Q: The target is a cupin type-2 domain-containing protein from unclassified Candidatus Latescibacteria, with this sequence: MRTEGLEANVHLTHIVHSKLHNHKRSAEIYYIVEGSGKIVLGDRTFGICTGSLIYIPKEVPHRGYGDFKALIVCIPRVDSQDEFVVEEAQRE

The starting design is a 77-residue minibinder: QIIIYFKINGKEFYVVIKREKGNKNRIRLEISYRKGGKKKEAFIDIIIPSNGLSESELRQIAFVAPFLFFYFFLKKQ

This is the structural model for those sequences.
Amino acid sequence: MRTEGLEANVHLTHIVHSKLHNHKRSAEIYYIVEGSGKIVLGDRTFGICTGSLIYIPKEVPHRGYGDFKALIVCIPRVDSQDEFVVEEAQRE
Amino acid sequence: QIIIYFKINGKEFYVVIKREKGNKNRIRLEISYRKGGKKKEAFIDIIIPSNGLSESELRQIAFVAPFLFFYFFLKKQ
């Protein structure tokens, strides 16, 4: 981790449904604080629950759904312009 | 095998990143530390994409995981 690039943001997000998207600059770490659901990560879907940790590299498509709160750490910090919606390929 | 050493407030932590050969979507962090003079271990499983992770991405996880461990696991005590 670079000294100048140590800038990160952390937010607590309640996710019921999100669009498939990626970030071009930042990786994200999700820690599931409460609830349960699913996360689409690249080409796979995983069940998640309280205590789950997920690493999402930059440029990897991801989407969460269910009913959970996640602490999301973005490294480096992300803004709304680094979120790119990915068209879903009509798959389950 | 990746081994990360760090020191926080005089406490020493060793993080070993383990891969499970039959499960490319999971890594395990083994965190070794001392508590009350005794050696302790904690395990954190992390979901990762199927393509695997670069060394720099693994280092990001190893750098952040002790913070998450310290903040969440110890706060529950």

Where do they meet?

A: On a largely hydrophobic patch of target strands. Binder strand 4 pairs with the backbone of target Leu53 and Tyr55 through Ile47. The binder's helix lies across target Tyr55, Ile29, Tyr31 and Leu71, while its loops reach target Leu41, Arg44, Phe46 and Pro57. Every structure and binding verdict here comes from prediction, not measurement. Each design makes replacements in the template, meaning the best binder so far.

Q: Binder Pro49 sits in a loop against target Leu41 and Pro57, and helix residue Leu68 touches target Leu53. Is Pro49Tyr/Leu68Trp an upgrade?

A: No, a large predicted downgrade, with no reliable bound arrangement. Both replacements add bulk, so crowding is plausible, but their effects can't be separated.

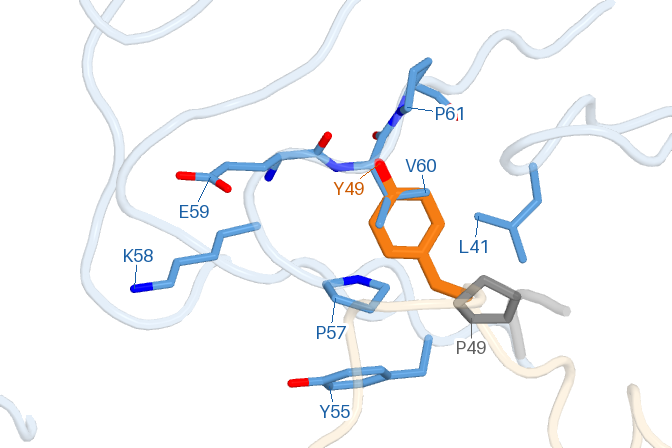
Pro49Tyr is laid onto the template's pose, with the old side chain gray, the new one orange, and target residues including Leu41 and Pro57 blue. Dashes in these pictures mark polar contacts in a single prediction; the discussion ignores those that don't recur across predictions.

Q: Binder loop residue Asn25 hydrogen-bonds to target Arg44 and rests on Phe46, while Glu57 in the helix touches target Tyr55 and Pro57. Up, down, or flat after Asn25Trp/Glu57Val?

A: Predicted binding is far down, and the binder's placement becomes uncertain. Losing asparagine's amide could matter, as could putting a short, branched valine in the helix.

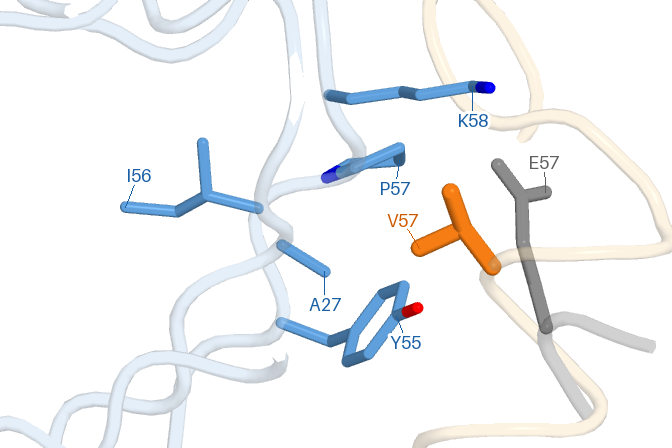
Glu57Val is overlaid on the template's pose near target Tyr55 and Pro57.

Q: Give me a call on Glu57Gln/Val64Ile: keep, cut, or indifferent? In the binder's helix, Glu57 meets target Tyr55 and Pro57, and Val64 meets target Ile29.

A: Cut; modelled binding worsens. Gln57 holds target Tyr55 but loses Pro57, while Ile64 keeps target Ile29 and adds Ile75. Either replacement could be responsible, and gaining a contact evidently doesn't guarantee a better design.

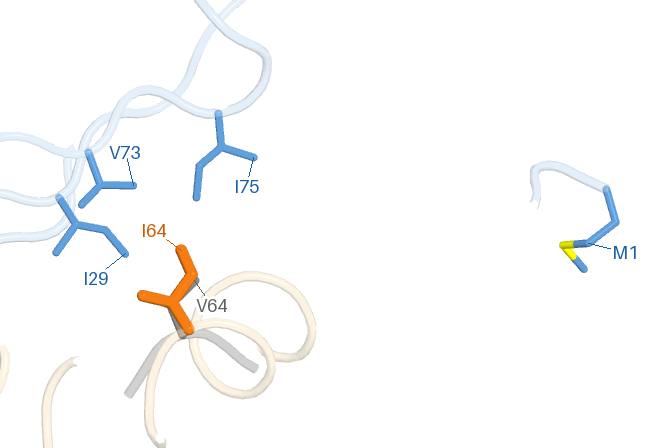
Val64Ile is shown with target Ile29, Val73 and Ile75.

Q: Binder loop residue Ile48 only grazes target Leu41, Phe46 and Tyr55, and Gln60 in the helix hydrogen-bonds to that tyrosine. Is Ile48Pro/Gln60Phe an upgrade?

A: No, a steep downgrade in the prediction, which yields no convincing complex. Proline might distort the backbone beside the paired strand, and phenylalanine cannot supply glutamine's hydrogen bond. Either or both may count.

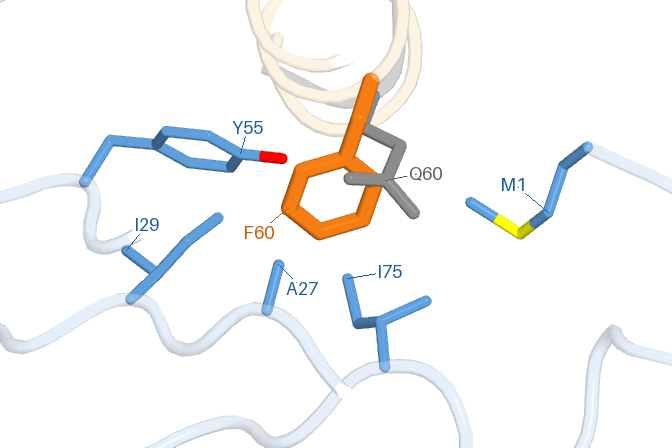
Gln60Phe is placed on the template's pose beside target Ile29, Tyr55 and Ile75.

Q: Pro49Ile changes only the binder proline touching target Leu41 and Pro57. Up, down, or flat?

A: Sharply down, as computed, with no dependable contacts to inspect. Isoleucine is hydrophobic too, so the position probably needs proline's compact shape or its restraint on the loop leaving strand 4.

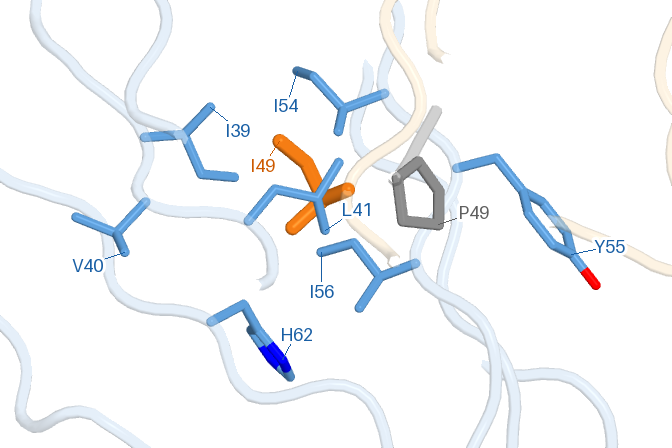
Pro49Ile is laid onto the template's pose near target Leu41, Ile54 and Tyr55.

Q: Binder Phe6 and Lys7, in strand 1, make no consistent contact with the target. Keep, cut, or indifferent on Phe6Val/Lys7Arg?

A: Keep; predicted binding improves, and this becomes the template. Neither new residue engages the target, but binder Ile61 gains a contact with target Ile29. A small shift in how the helix sits could explain it, though neither replacement can be credited alone.

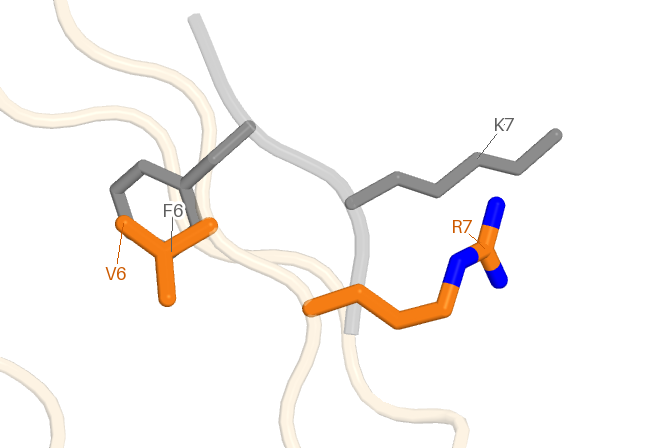
Phe6Val/Lys7Arg is shown with no target residue close enough to draw.

Q: Is Asn25Tyr an upgrade? It replaces the binder asparagine that bonds to target Arg44 and leans on Phe46.

A: No, a major predicted downgrade, leaving the binding mode unresolved. An aromatic ring might seem a good neighbour for arginine and phenylalanine, but the small amide probably provides a fit that tyrosine cannot reproduce.

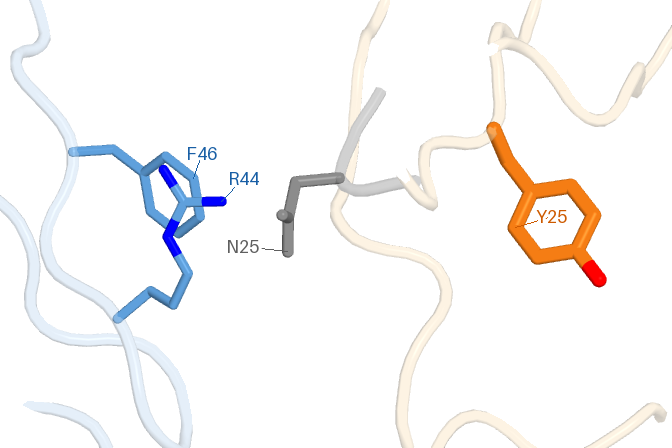
Asn25Tyr is superimposed on the template's pose beside target Arg44 and Phe46.

Q: Asn25Arg/Phe72Val changes that same asparagine and the binder helix residue covering target Tyr31, Val33 and Leu71. Up, down, or flat?

A: Far down in the model, with no trustworthy placement. The new arginine may repel target Arg44, and valine may be too short to cover the hydrophobic patch. This pair doesn't distinguish those explanations.

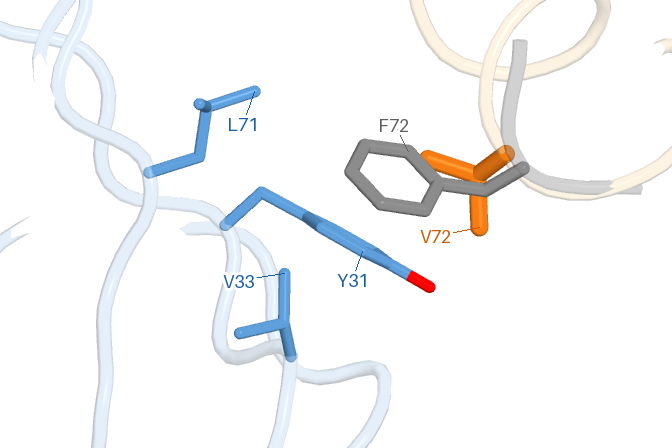
Phe72Val is overlaid on the template's pose with target Tyr31, Val33 and Leu71.

Q: What's the call on Asn25Trp alone, at the binder's contact with target Arg44 and Phe46?

A: Cut; expected binding worsens greatly, and no clear complex emerges. Tryptophan does this without the Glu57Val that accompanied it earlier. Like tyrosine, it probably sacrifices the hydrogen bond while adding awkward bulk.

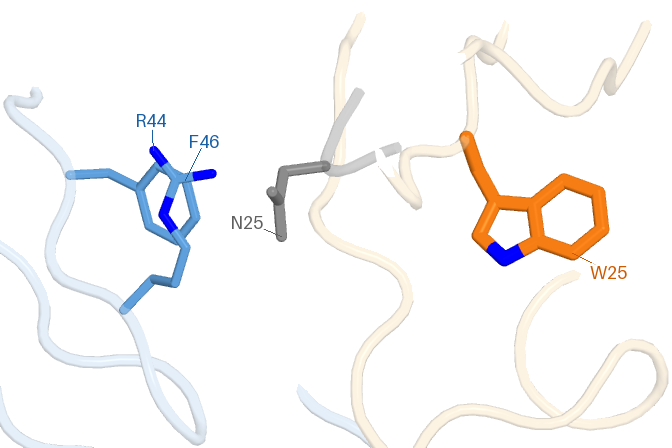
Asn25Trp is laid onto the template's pose next to target Arg44 and Phe46.

Q: Binder Ile3, in strand 1, has no lasting target contact, while loop residue Ser50 hydrogen-bonds to target Asp43. Is Ile3Arg/Ser50Thr an upgrade?

A: No, more of a predicted sidegrade, so the template stays. Arg3 remains out of the interface, and Thr50 merely brushes target Asp43 and Arg44. The serine's hydrogen bond seems to contribute little, perhaps because water can substitute for it.

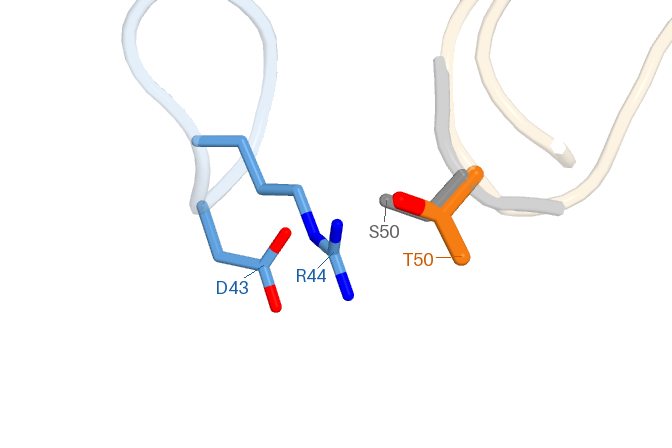
Ser50Thr is shown beside target Asp43 and Arg44.

Q: In this template, binder Leu68 only lightly touches target Ile29, Tyr31, Leu53 and Leu71. Up, down, or flat after Leu68Ser?

A: Down heavily, and the prediction no longer settles on a bound position. Those light contacts hardly explain such a drop. Leucine may fill a hydrophobic space or support the helix, both jobs that small, polar serine does poorly.

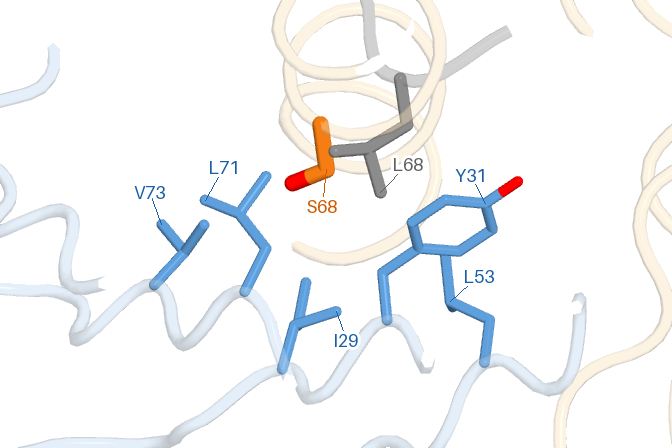
Leu68Ser appears among target Ile29, Tyr31, Leu53 and Leu71.

Q: Give me a call on Glu57Trp, where the binder's glutamate lies against target Tyr55 and Pro57.

A: Cut; computed binding is much worse, with no credible arrangement. Glutamate's flexible stem can lie against rings while its charged end stays in water. That combination may be what matters, since the tryptophan, valine and glutamine designs all fall short, although only tryptophan is tried alone.

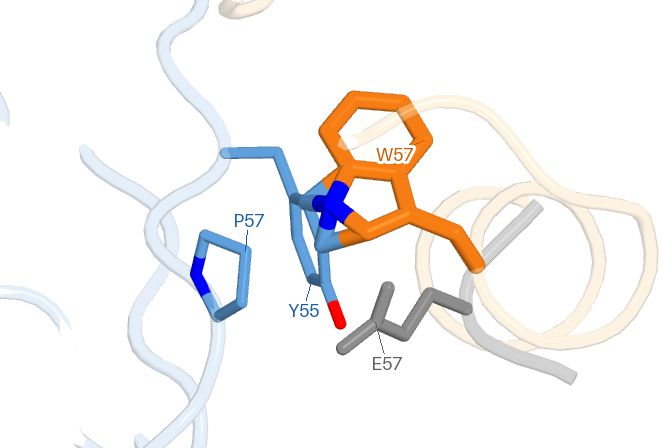
Glu57Trp is shown with target Tyr55 and Pro57.

Q: Binder Ile47 nestles against target Phe46 and Ile54, and its backbone bonds to target Leu53 and Tyr55. Is Ile47Val an upgrade?

A: No, a severe predicted downgrade, with the interface no longer well defined. Valine suits strands and offers the same backbone groups, but is one carbon smaller. Isoleucine's extra reach probably completes the packing that secures the strand pairing.

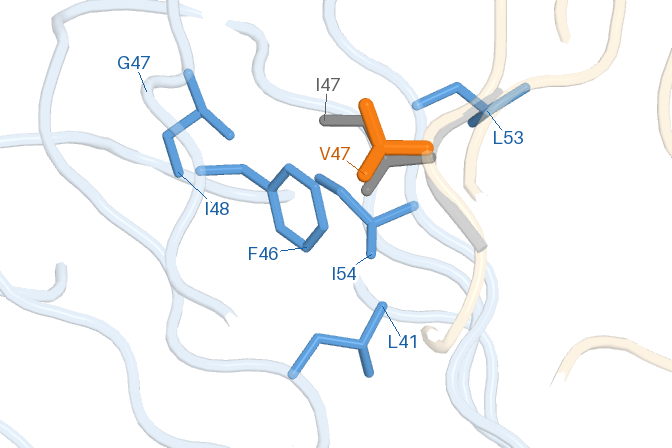
Ile47Val is placed on the template's pose near target Phe46, Leu53 and Ile54.

Q: Its neighbour in the binder strand, Ile46, contacts target Leu53 and Ile54. Up, down, or flat after Ile46Val?

A: Up in the prediction, so it joins Phe6Val/Lys7Arg in the template. Val46 touches the same residues, so the contacts don't explain the gain. Adjacent strand side chains point in opposite directions, and this side may simply fit a smaller group better.

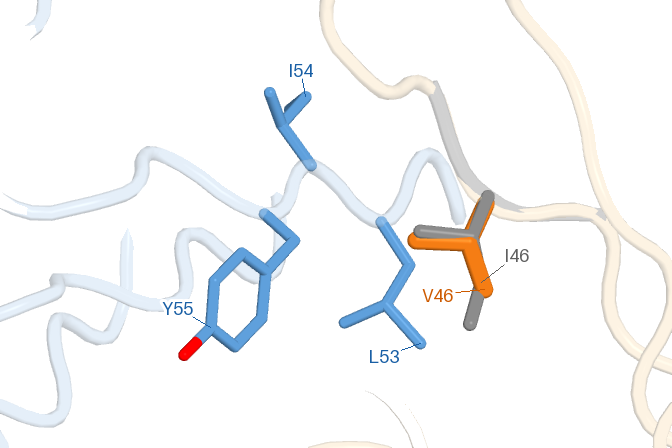
Ile46Val is shown against target Leu53, Ile54 and Tyr55.

Q: Keep, cut, or indifferent on Asn25Tyr/Phe63Ser? Binder Asn25 still meets target Arg44 and Phe46, and helix residue Phe63 rests on target Leu6.

A: Cut; modelled binding falls steeply, with no reliable structure for the complex. Asn25Tyr alone is already very damaging, so this says little about Phe63Ser.

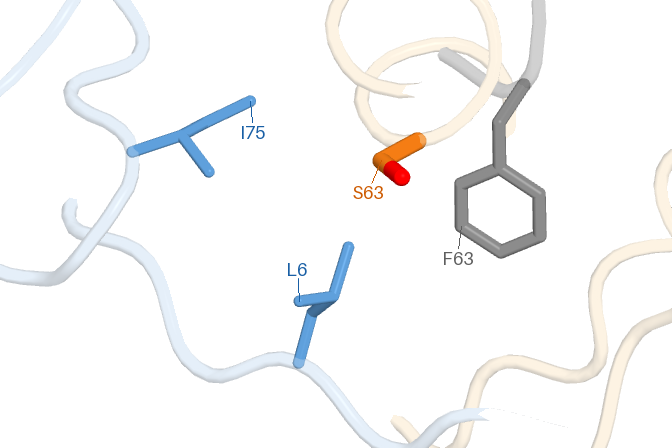
Phe63Ser is shown near target Leu6 and Ile75.

Q: Is Pro49Asp an upgrade, at the binder's loop contact with target Leu41 and Pro57?

A: No, a large computed downgrade, and where the binder sits is unclear. A charge is probably unwelcome against these nonpolar residues. Since the isoleucine and tyrosine designs also fare badly, losing proline's shape is the likelier common cause.

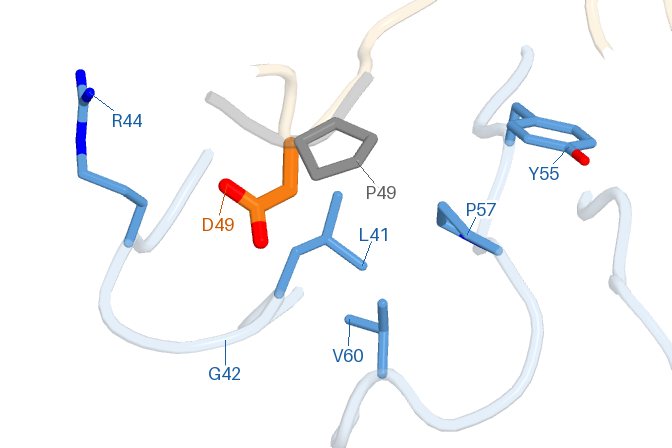
Pro49Asp appears with target Leu41, Arg44 and Pro57.

Q: Phe63Ser by itself removes the binder ring that touches target Leu6. Up, down, or flat?

A: Flat, as predicted binding hardly moves, and the template keeps Phe63. Ser63 has no stable target contact, which suggests the Leu6 interaction is dispensable. It also points to Asn25Tyr as the damaging half of the earlier pair.

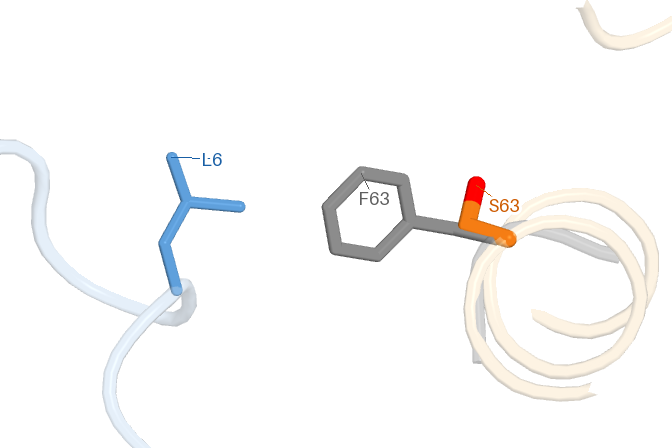
Phe63Ser is shown beside target Leu6.

Q: What's the call on Asn25Tyr/Gln60Lys? Binder Asn25 hydrogen-bonds to target Arg44 and touches Phe46, while Gln60 hydrogen-bonds to target Tyr55.

A: Cut; expected binding is far worse, with no convincing fit. Lysine may disturb the bond to target Tyr55, but Asn25Tyr could account for the whole loss.

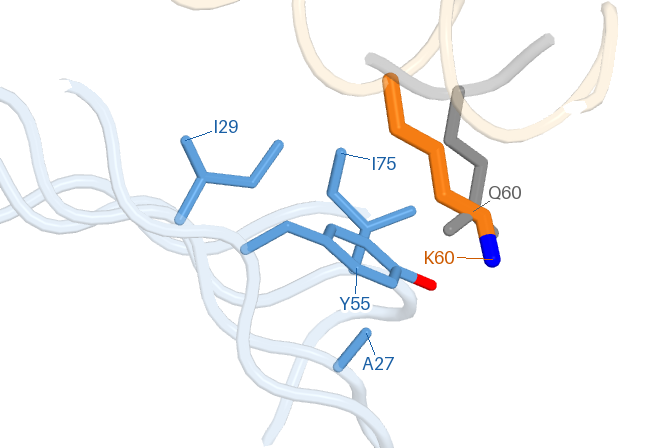
Gln60Lys appears with target Ala27, Ile29, Tyr55 and Ile75.

Q: Binder Leu29, in strand 3, has no regular target contact, while Phe72 spans target Tyr31, Val33 and Leu71. Is Leu29Val/Phe72Leu an upgrade?

A: No, a predicted downgrade. Val29 stays off the target, Leu72 retains only target Tyr31, and binder Ile61 loses target Ile29 and Leu53. Reduced coverage by leucine is a plausible cause, though Leu29Val could also shift the helix from within the binder.

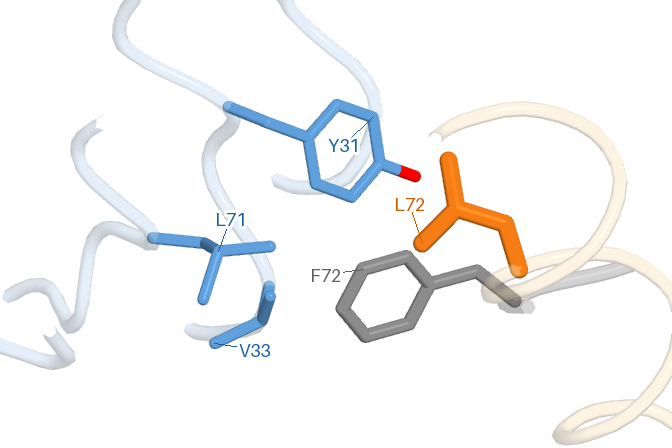
Phe72Leu is shown with target Tyr31, Val33 and Leu71.

Q: Which design comes out best overall?

A: The one carrying Phe6Val/Lys7Arg/Ile46Val, predicted to bind far better than the start, with a confidently modelled interface: QIIIYVRINGKEFYVVIKREKGNKNRIRLEISYRKGGKKKEAFIDVIIPSNGLSESELRQIAFVAPFLFFYFFLKKQ

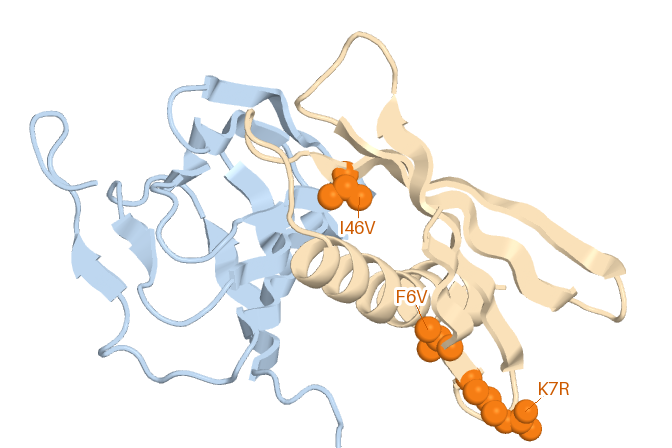
The whole final complex has the target in pale blue, the binder in pale orange, and the Phe6Val/Lys7Arg/Ile46Val side chains as orange spheres.

Q: What does this target want from a binder?

A: The predictions favor a closely fitted hydrophobic strand along target Leu53 to Tyr55. Binder Ile44 touches target Leu53, Ile47 supplies backbone pairing and reaches target Phe46 and Ile54, and position 46 prefers valine. Size is specific to each position: the same trim helps at 46 and is very costly at 47.

In the binder's loops, they favor Asn25's small amide by target Arg44 and Phe46, and Pro49's compact ring against target Leu41 and Pro57. Avoid large aromatics at 25, and avoid giving up that proline.

In the binder's helix, they favor Glu57 over tryptophan and Leu68 over serine, with Ile61 and Val64 covering target Ile29. Gln60's hydrogen bond to target Tyr55 and Phe72's broad ring over target Tyr31, Val33 and Leu71 look worth retaining, although the evidence for positions 60, 64 and 72 comes only from paired replacements. Binder Ser50 and Phe63 appear more forgiving, and the predicted gain from Phe6Val/Lys7Arg suggests that residues outside the interface can also improve the fit.